# Reshaping an antibody Fv against eIF3 subunit M

The target is eukaryotic translation initiation factor 3 subunit M (eif3m) from Schizosaccharomyces pombe.

Target sequence: DDEQSFAFLLEAVKMDNSTADEAVRELVQRAVNSPKYFFFDDIVTLPPVQQLEQSTLQLLGILSGGMTDDYVSWVAENHAHCQHQKFDEDAIARKMKLLTIASLATQAPNNTLSYGDVAKSLKIDENEVELWIIDVIRAGLVEGRMSQLTKTLSIHRSSY

Starting Fv, with heavy (HC) and light (LC) chains each numbered sequentially: VH: EVTLKESGPALVKPTQTLTLTCTFSGFSLSTRGVGVGWIRQPPGKALEWLANIYWNDDKYYNPSLKNRLTISKDTSKNQVVLTMTNMDPVDTATYYCARIYYGSYFDYWGQGTMVTVSS VL: DIQMTQSPSSLSASVGDRVTITCLASQSISSYLAWYQQKPGKAPKLLIYAASSLQSGVPSRFSGSGSGTDYTLTISSLQPEDFATYYCQQSYSHPRTFGGGTKVEIK

The predicted pose of the binder on its target:
Amino acid sequence: DDEQSFAFLLEAVKMDNSTADEAVRELVQRAVNSPKYFFFDDIVTLPPVQQLEQSTLQLLGILSGGMTDDYVSWVAENHAHCQHQKFDEDAIARKMKLLTIASLATQAPNNTLSYGDVAKSLKIDENEVELWIIDVIRAGLVEGRMSQLTKTLSIHRSSY
Amino acid sequence: EVTLKESGPALVKPTQTLTLTCTFSGFSLSTRGVGVGWIRQPPGKALEWLANIYWNDDKYYNPSLKNRLTISKDTSKNQVVLTMTNMDPVDTATYYCARIYYGSYFDYWGQGTMVTVSS
Amino acid sequence: DIQMTQSPSSLSASVGDRVTITCLASQSISSYLAWYQQKPGKAPKLLIYAASSLQSGVPSRFSGSGSGTDYTLTISSLQPEDFATYYCQQSYSHPRTFGGGTKVEIK
């Protein structure tokens, strides 16, 4: 039901450029906080979204094409903004790690992404990398096969 | 070893524009997550934040300075430049640049440069 | 703007004393707070970030605590090199703001 109400809200904002400010803000809040929503190009390009605060637009830009380090720098300057807009900083941090892996996968030479590169990009211990890769696969952002022997992800498909 | 050094004029007349350069070594603004900020301290008074610039060219300014500030960087020269327009005697202060590395905390500071604004 | 009120504005203490400095924010800053030490004629030096995390190379006699609006810097056993002015700084919202400072002097 929450997924249906989000989908309804998104479609309503898409269909009506004069959508009320409160509804546009609710759409953005739910999208950035959702553990299941990943494709922010669909939101950032909406005309009523483009009228929101610069800080919010920066976050949406990071979510649509940035990496974890972009978010970490942004949130350091925007803690009060996140509190006011009810953006869940930790939920977004987690989402950014998944999106970063998806971006690395799309750019990986020979469709092979090393665990070392993931660990470096996410600033995590290499022994944590497989749990994150499992999560990015479960999110539907990447299809591939992990190898503990070579410490790599062989990428079959990346949706991001 | 991380070091930063401020350079610019010691004396500025009212209404003139101040340009300060921060030259640093031991780190690069090509490194993700890194930034440089400017802070000033009037003689005998508290520190006042002016502006931050990050590796990805994101910039943040103290809103009380009414767009008098411009911050820019030259990554190849390891420099950050602060410009402050319409200087006034109340802007007399020691100006510091400092490194930011995640969290918007200033972990290494330059020695500071004193700027006096008077006729 | 978030006002940061430090107390006391100055204090006198002897080597070996336990020193406590407080910083009160005008609204909750959720532990986004740093402490700096500044000696005369010198730039500030970062001691504590995120309210309680000790910066690399800072002696363990320095500690930070607090949450919400109330924060404390503690020096467990004052050393001769600790006579300085101490500042808190919030990084929760813009503009970044500093406390007015606490001068620690030799008794």

Every structure and binding outcome here comes from computation, and none has been measured.

## 1. HC Arg32 to Ser

With HC Arg32 changed to Ser, the predicted complex stays as poor as before. The change removes a long, positively charged side chain from CDR-H1, but neither version settles convincingly on the target, so there are no contacts to compare. Arg32 stays.

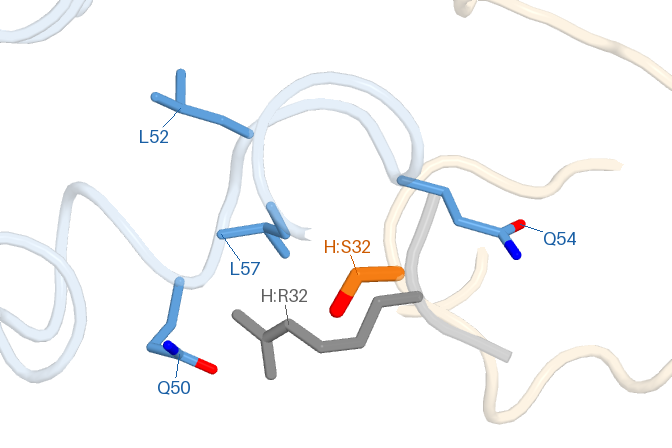
HC Arg32 to Ser, with the old binder laid onto the new pose, the old side chain gray, the new one orange, and target Gln50, Leu52, Gln54 and Leu57 blue. Only one of the repeated predictions is pictured each time, with dashes for its possible hydrogen bonds; the description keeps to bonds found in a majority of the models.

## 2. LC Tyr32 to Gln

The change is LC Tyr32 to Gln, and the modelled hold on the target is neither tighter nor looser. Swapping this CDR-L1 ring for a flexible amide still leaves the Fv without a reliable placement. The starting sequence remains the best design so far.

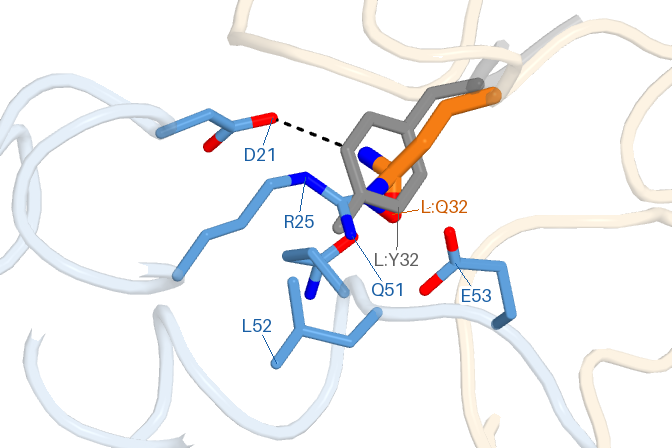
LC Tyr32 to Gln, with the old binder overlaid on the new pose near target Asp21, Arg25 and Glu53.

## 3. LC Ser93 to Asn

Predicted binding by the LC Ser93 to Asn variant far surpasses that of the best design so far. The Fv now takes a defined position on a largely helical patch, with Asn93 in CDR-L3 resting against target Ala80. The longer amide may reach that small side chain better than serine does, though one contact hardly explains so large a gain. Asn93 is carried forward.

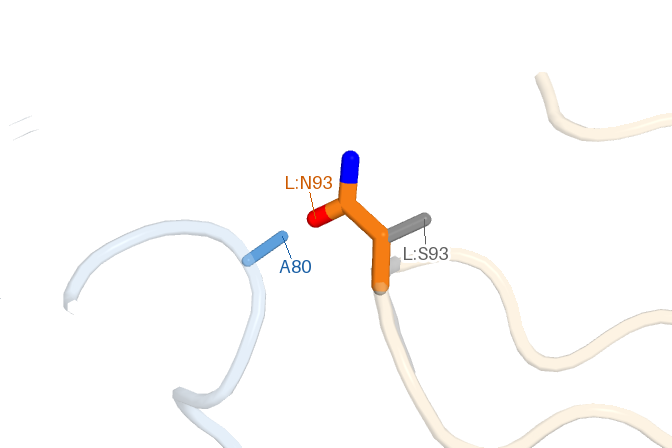
LC Ser93 to Asn beside target Ala80.

## 4. HC Tyr102 to Phe, LC Asn93 to Ser, LC His94 to Thr

By the model's reckoning, combining HC Tyr102 to Phe, LC Asn93 to Ser and LC His94 to Thr makes a far weaker binder than the best design so far. Beforehand, Tyr102 in CDR-H3 lies against target Val72 and Lys123, Asn93 meets target Ala80, and His94 packs against and hydrogen-bonds to target Glu77. Afterwards there is no dependable pose. Losing Asn93 is a natural suspect, but the three effects cannot be separated. None of the changes is kept.

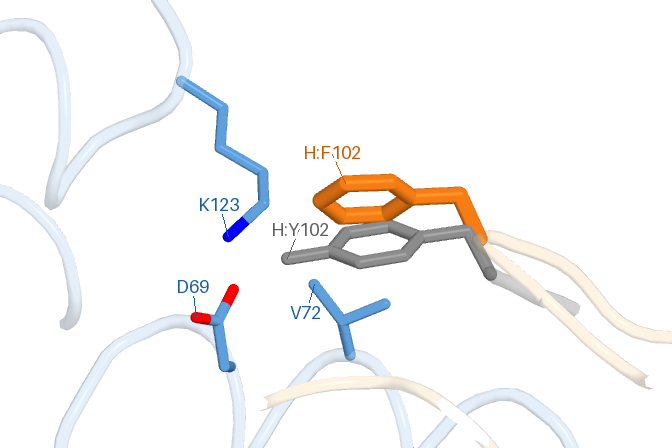
HC Tyr102 to Phe with target Asp69, Val72 and Lys123.

## 5. LC Ser91 to His, Asn93 to Ser, His94 to Thr

Together, LC Ser91 to His, Asn93 to Ser and His94 to Thr seem to hurt predicted binding badly. Ser91 only grazes target Ala76 and His79, so an imidazole might crowd that spot. However, the CDR-L3 side chains that meet target Ala80 and Glu77 are replaced too. The pose becomes uncertain, and the set is dropped.

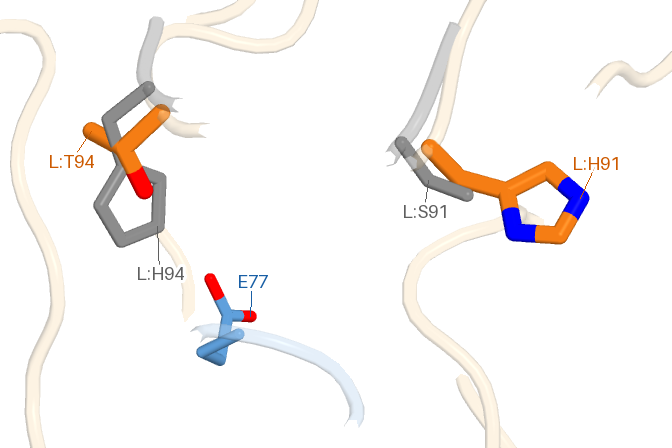
LC Ser91 to His and His94 to Thr with target Glu77.

## 6. HC Ser104 to Thr, LC Asn93 to Ser, LC His94 to Thr

Owing to HC Ser104 to Thr, LC Asn93 to Ser and LC His94 to Thr, the modelled complex weakens. Ser104 in CDR-H3 hydrogen-bonds to the backbone of target Ala76. Threonine retains a hydroxyl and adds a methyl, but the variant cannot be placed well enough to say whether that bond survives. The step 3 design stands.

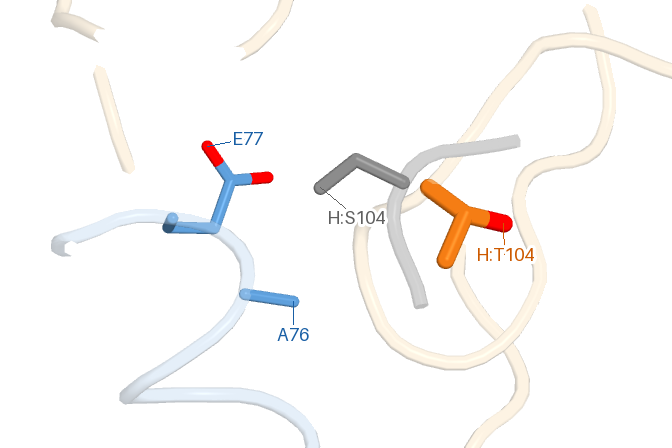
HC Ser104 to Thr near target Ala76 and Glu77.

## 7. LC His94 to Thr

Here the change is LC His94 to Thr alone, and the predicted hold is tighter. Histidine packs against target Glu77 and hydrogen-bonds to it, whereas the smaller threonine merely brushes it, so the contacts do not explain the gain. Thr94 is kept. Since it helps alongside Asn93, suspicion for steps 4 to 6 shifts toward their shared return to Ser93.

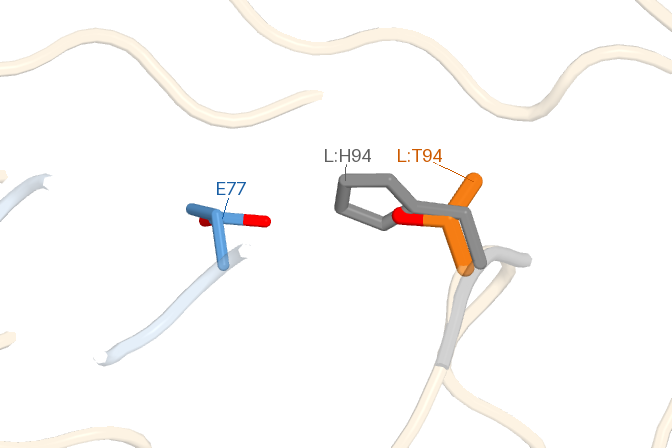
LC His94 to Thr beside target Glu77.

## 8. HC Gly103 to Val

Computed binding by the HC Gly103 to Val variant falls far behind that of the best design so far. This CDR-H3 glycine just touches target Val72 and Ala76, and with valine the Fv has no convincing pose. A branched side chain may be too bulky so near the helix, or may distort the loop. Valine is discarded.

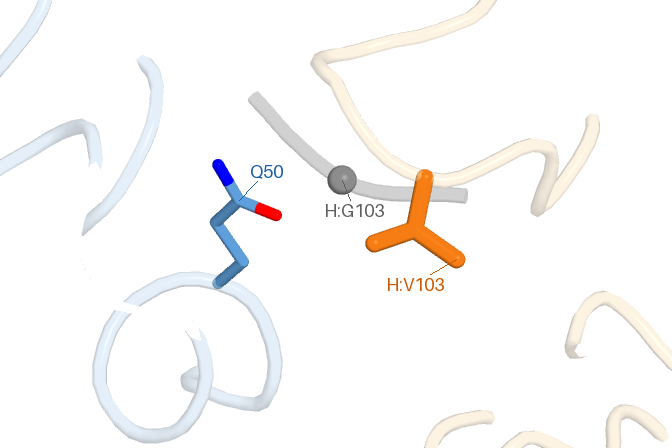
HC Gly103 to Val, with the old binder superposed on the new pose near target Gln50.

## 9. LC Ser30 to Arg, Asn93 to Ser

The model rates the variant with LC Ser30 to Arg and Asn93 to Ser a stronger binder than the best design so far. Ser30 in CDR-L1 makes no consistent contact, but arginine is long enough to lie against target Gln83 and hydrogen-bond to it. Position 93 meanwhile keeps only a glancing contact with target Ala80. The new interaction plausibly makes Asn93 dispensable, although Arg30 is not tested alone. Both changes go forward.

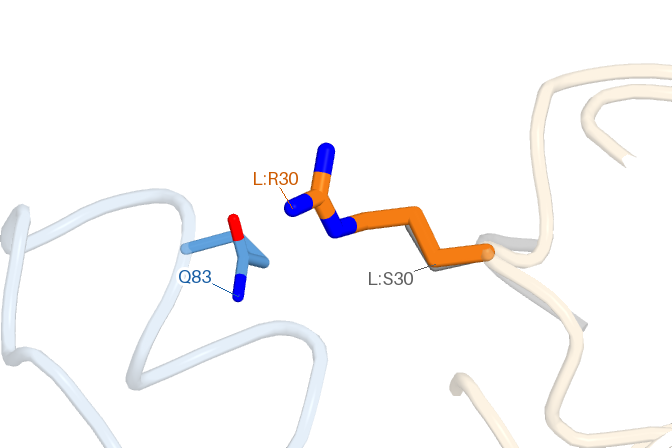
LC Ser30 to Arg beside target Gln83.

## 10. HC Gly103 to Ser

HC Gly103 to Ser seems to help predicted binding greatly. Its own contacts change little: glycine skims target Ala76, and serine skims both Ala76 and Val72. Next door, HC Ser104 trades its hydrogen bond to the target Ala76 backbone for one to target His79. The benefit may therefore be indirect, with a small polar residue settling the loop where valine could not. Ser103 is kept.

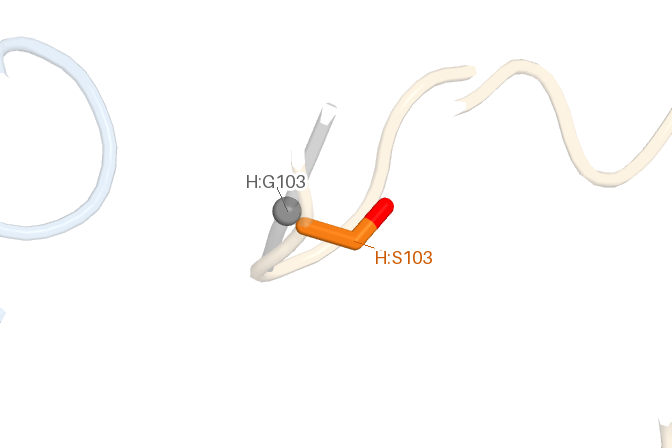
HC Gly103 to Ser, with no target residue close enough to be drawn.

## 11. HC Ser103 to Gly, LC Arg30 to Ser, LC Tyr92 to Trp

Owing to HC Ser103 to Gly, LC Arg30 to Ser and LC Tyr92 to Trp, the predicted complex weakens sharply and loses its defined pose. Tyr92 in CDR-L3 lies across target His79, Ala80 and Gln83, with a backbone-to-backbone hydrogen bond to Ala80. An indole might fit there less well, but Ser103 and the Arg30 bond to target Gln83 are also gone, so tryptophan cannot be singled out. The step 10 design stays.

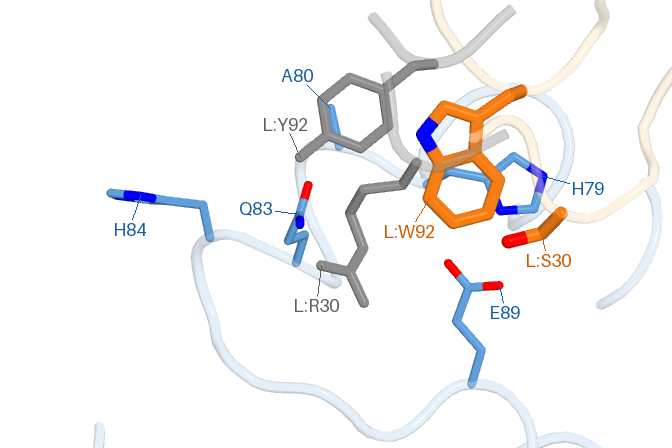
LC Tyr92 to Trp and Arg30 to Ser with target His79, Ala80, Gln83, His84 and Glu89.

## 12. HC Tyr102 to Leu

The change is HC Tyr102 to Leu, and the computed hold is about the same. Leucine still packs against target Asp69, Val72 and Lys123 but loses tyrosine's hydrogen bond to Asp69.

Other contacts rearrange. HC Arg32 loses its salt bridge to target Asp69 and gains packing against Asp70, while HC Trp55 shifts its packing from target Asp69 to Ser73, where HC Tyr54 no longer packs. LC Arg30 gains a salt bridge to target Glu89. These gains and losses may roughly cancel. Tyr102 is retained.

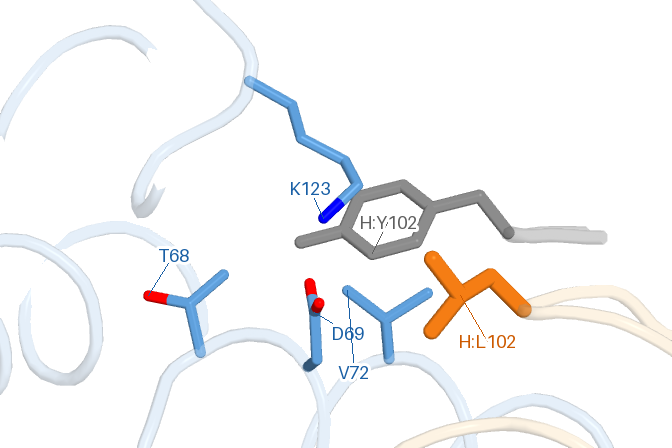
HC Tyr102 to Leu among target Thr68, Asp69, Val72 and Lys123.

## 13. HC Ser103 to Gly, LC Arg30 to Ser, LC Ser91 to Tyr

With HC Ser103 to Gly, LC Arg30 to Ser and LC Ser91 to Tyr, predicted binding trails the best design so far by a wide margin. A large ring replaces a serine that lightly touches target Ala76 and His79, and no reliable pose remains. Crowding is possible, as in step 5, but the two reversions could be enough by themselves. Nothing is carried forward.

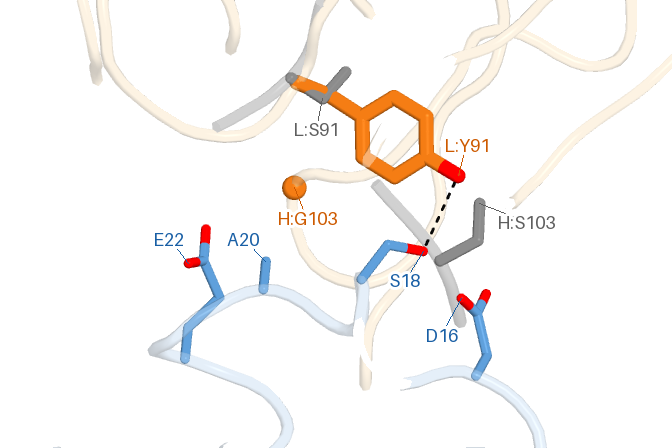
LC Ser91 to Tyr and HC Ser103 to Gly, with the old binder laid onto the new pose near target Asp16, Ser18, Ala20 and Glu22.

## 14. HC Ser103 to Gly, HC Ser104 to Asp, LC Arg30 to Ser

By the model's reckoning, HC Ser103 to Gly, HC Ser104 to Asp and LC Arg30 to Ser together give a far weaker binder than the best design so far. Ser104 sits against target Ala76 and hydrogen-bonds to His79, whereas the variant has no settled placement. Burying a carboxylate there could be costly, but the same two reversions cloud the reading. All three changes are dropped.

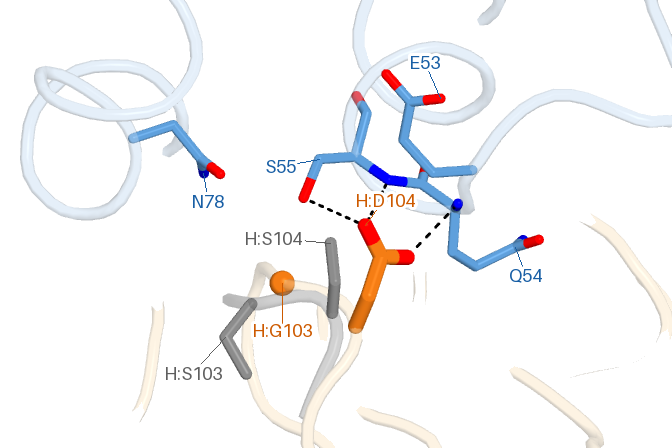
HC Ser104 to Asp and Ser103 to Gly, with the old binder overlaid on the new pose near target Glu53, Gln54, Ser55 and Asn78.

## 15. HC Thr31 to Asp, Ser104 to Gly

As a pair, HC Thr31 to Asp and Ser104 to Gly seem to matter little for predicted binding. Neither residue at position 31 in CDR-H1 steadily contacts the target. Gly104 gives up the hydrogen bond to target His79 and only brushes Ala76, and HC Tyr102 loses its bond to target Asp69 and its packing against Asp69 and Val72.

In apparent compensation, HC Ser103 now packs against target Val72 and hydrogen-bonds to its backbone, while the HC Arg32 backbone bonds to target Lys123. The pair is not adopted.

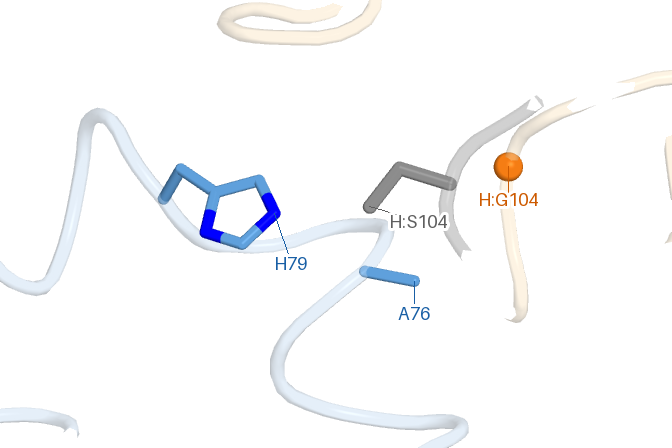
HC Ser104 to Gly with target Ala76 and His79.

## The resulting design

The best design overall comes from step 10 and is predicted to bind far better than the start, with a confidently modelled interface. Its net changes are HC Gly103 to Ser, LC Ser30 to Arg and LC His94 to Thr.

Final sequence: VH: EVTLKESGPALVKPTQTLTLTCTFSGFSLSTRGVGVGWIRQPPGKALEWLANIYWNDDKYYNPSLKNRLTISKDTSKNQVVLTMTNMDPVDTATYYCARIYYSSYFDYWGQGTMVTVSS VL: DIQMTQSPSSLSASVGDRVTITCLASQSIRSYLAWYQQKPGKAPKLLIYAASSLQSGVPSRFSGSGSGTDYTLTISSLQPEDFATYYCQQSYSTPRTFGGGTKVEIK

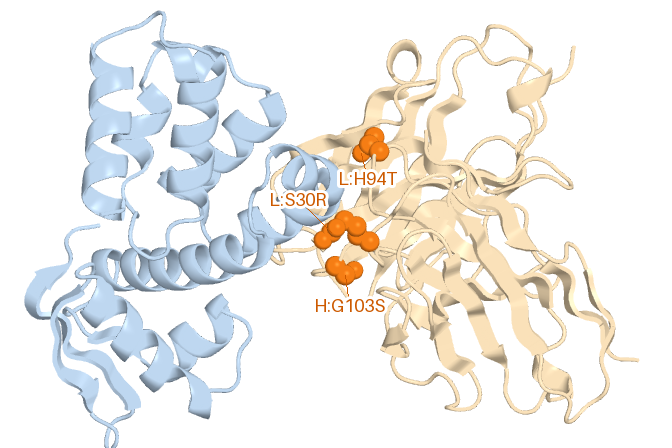
The whole final complex, with the target pale blue, the binder pale orange, and side chains that differ from the start as orange spheres.

## What this target wants from a binder

The predictions favor positive charges and hydrogen-bonding aromatics opposite the target's acidic residues. HC Arg32 forms salt bridges with target Asp69 and Asp70, while HC Trp55 packs against both and bonds to target Ser73. Target Glu77 receives hydrogen bonds from HC Asn52 and Tyr54, packing from HC Tyr60, and a salt bridge from LC Arg96. Further along, LC Tyr32 bonds to target His79 and Glu89, and LC Tyr92 covers target His79, Ala80 and Gln83. These roles are read from the final model rather than from isolated changes.

The steps themselves favor a small polar serine at HC 103 and threonine over histidine at LC 94. They also favor a long hydrogen-bond donor at LC 30, seen as arginine paired with Ser93. HC 102 appears to need mainly a packing surface, which tyrosine or leucine supplies. At HC 104, serine serves, as does glycine alongside HC Asp31.

The predictions argue against valine at HC 103, and against giving up both LC Arg30 and LC Asn93: every variant with neither, all of which also carry HC Gly103, lacks a reliable pose. Larger residues at LC 91, LC 92 and HC 104 appear only in that poor background, so the case against them remains uncertain.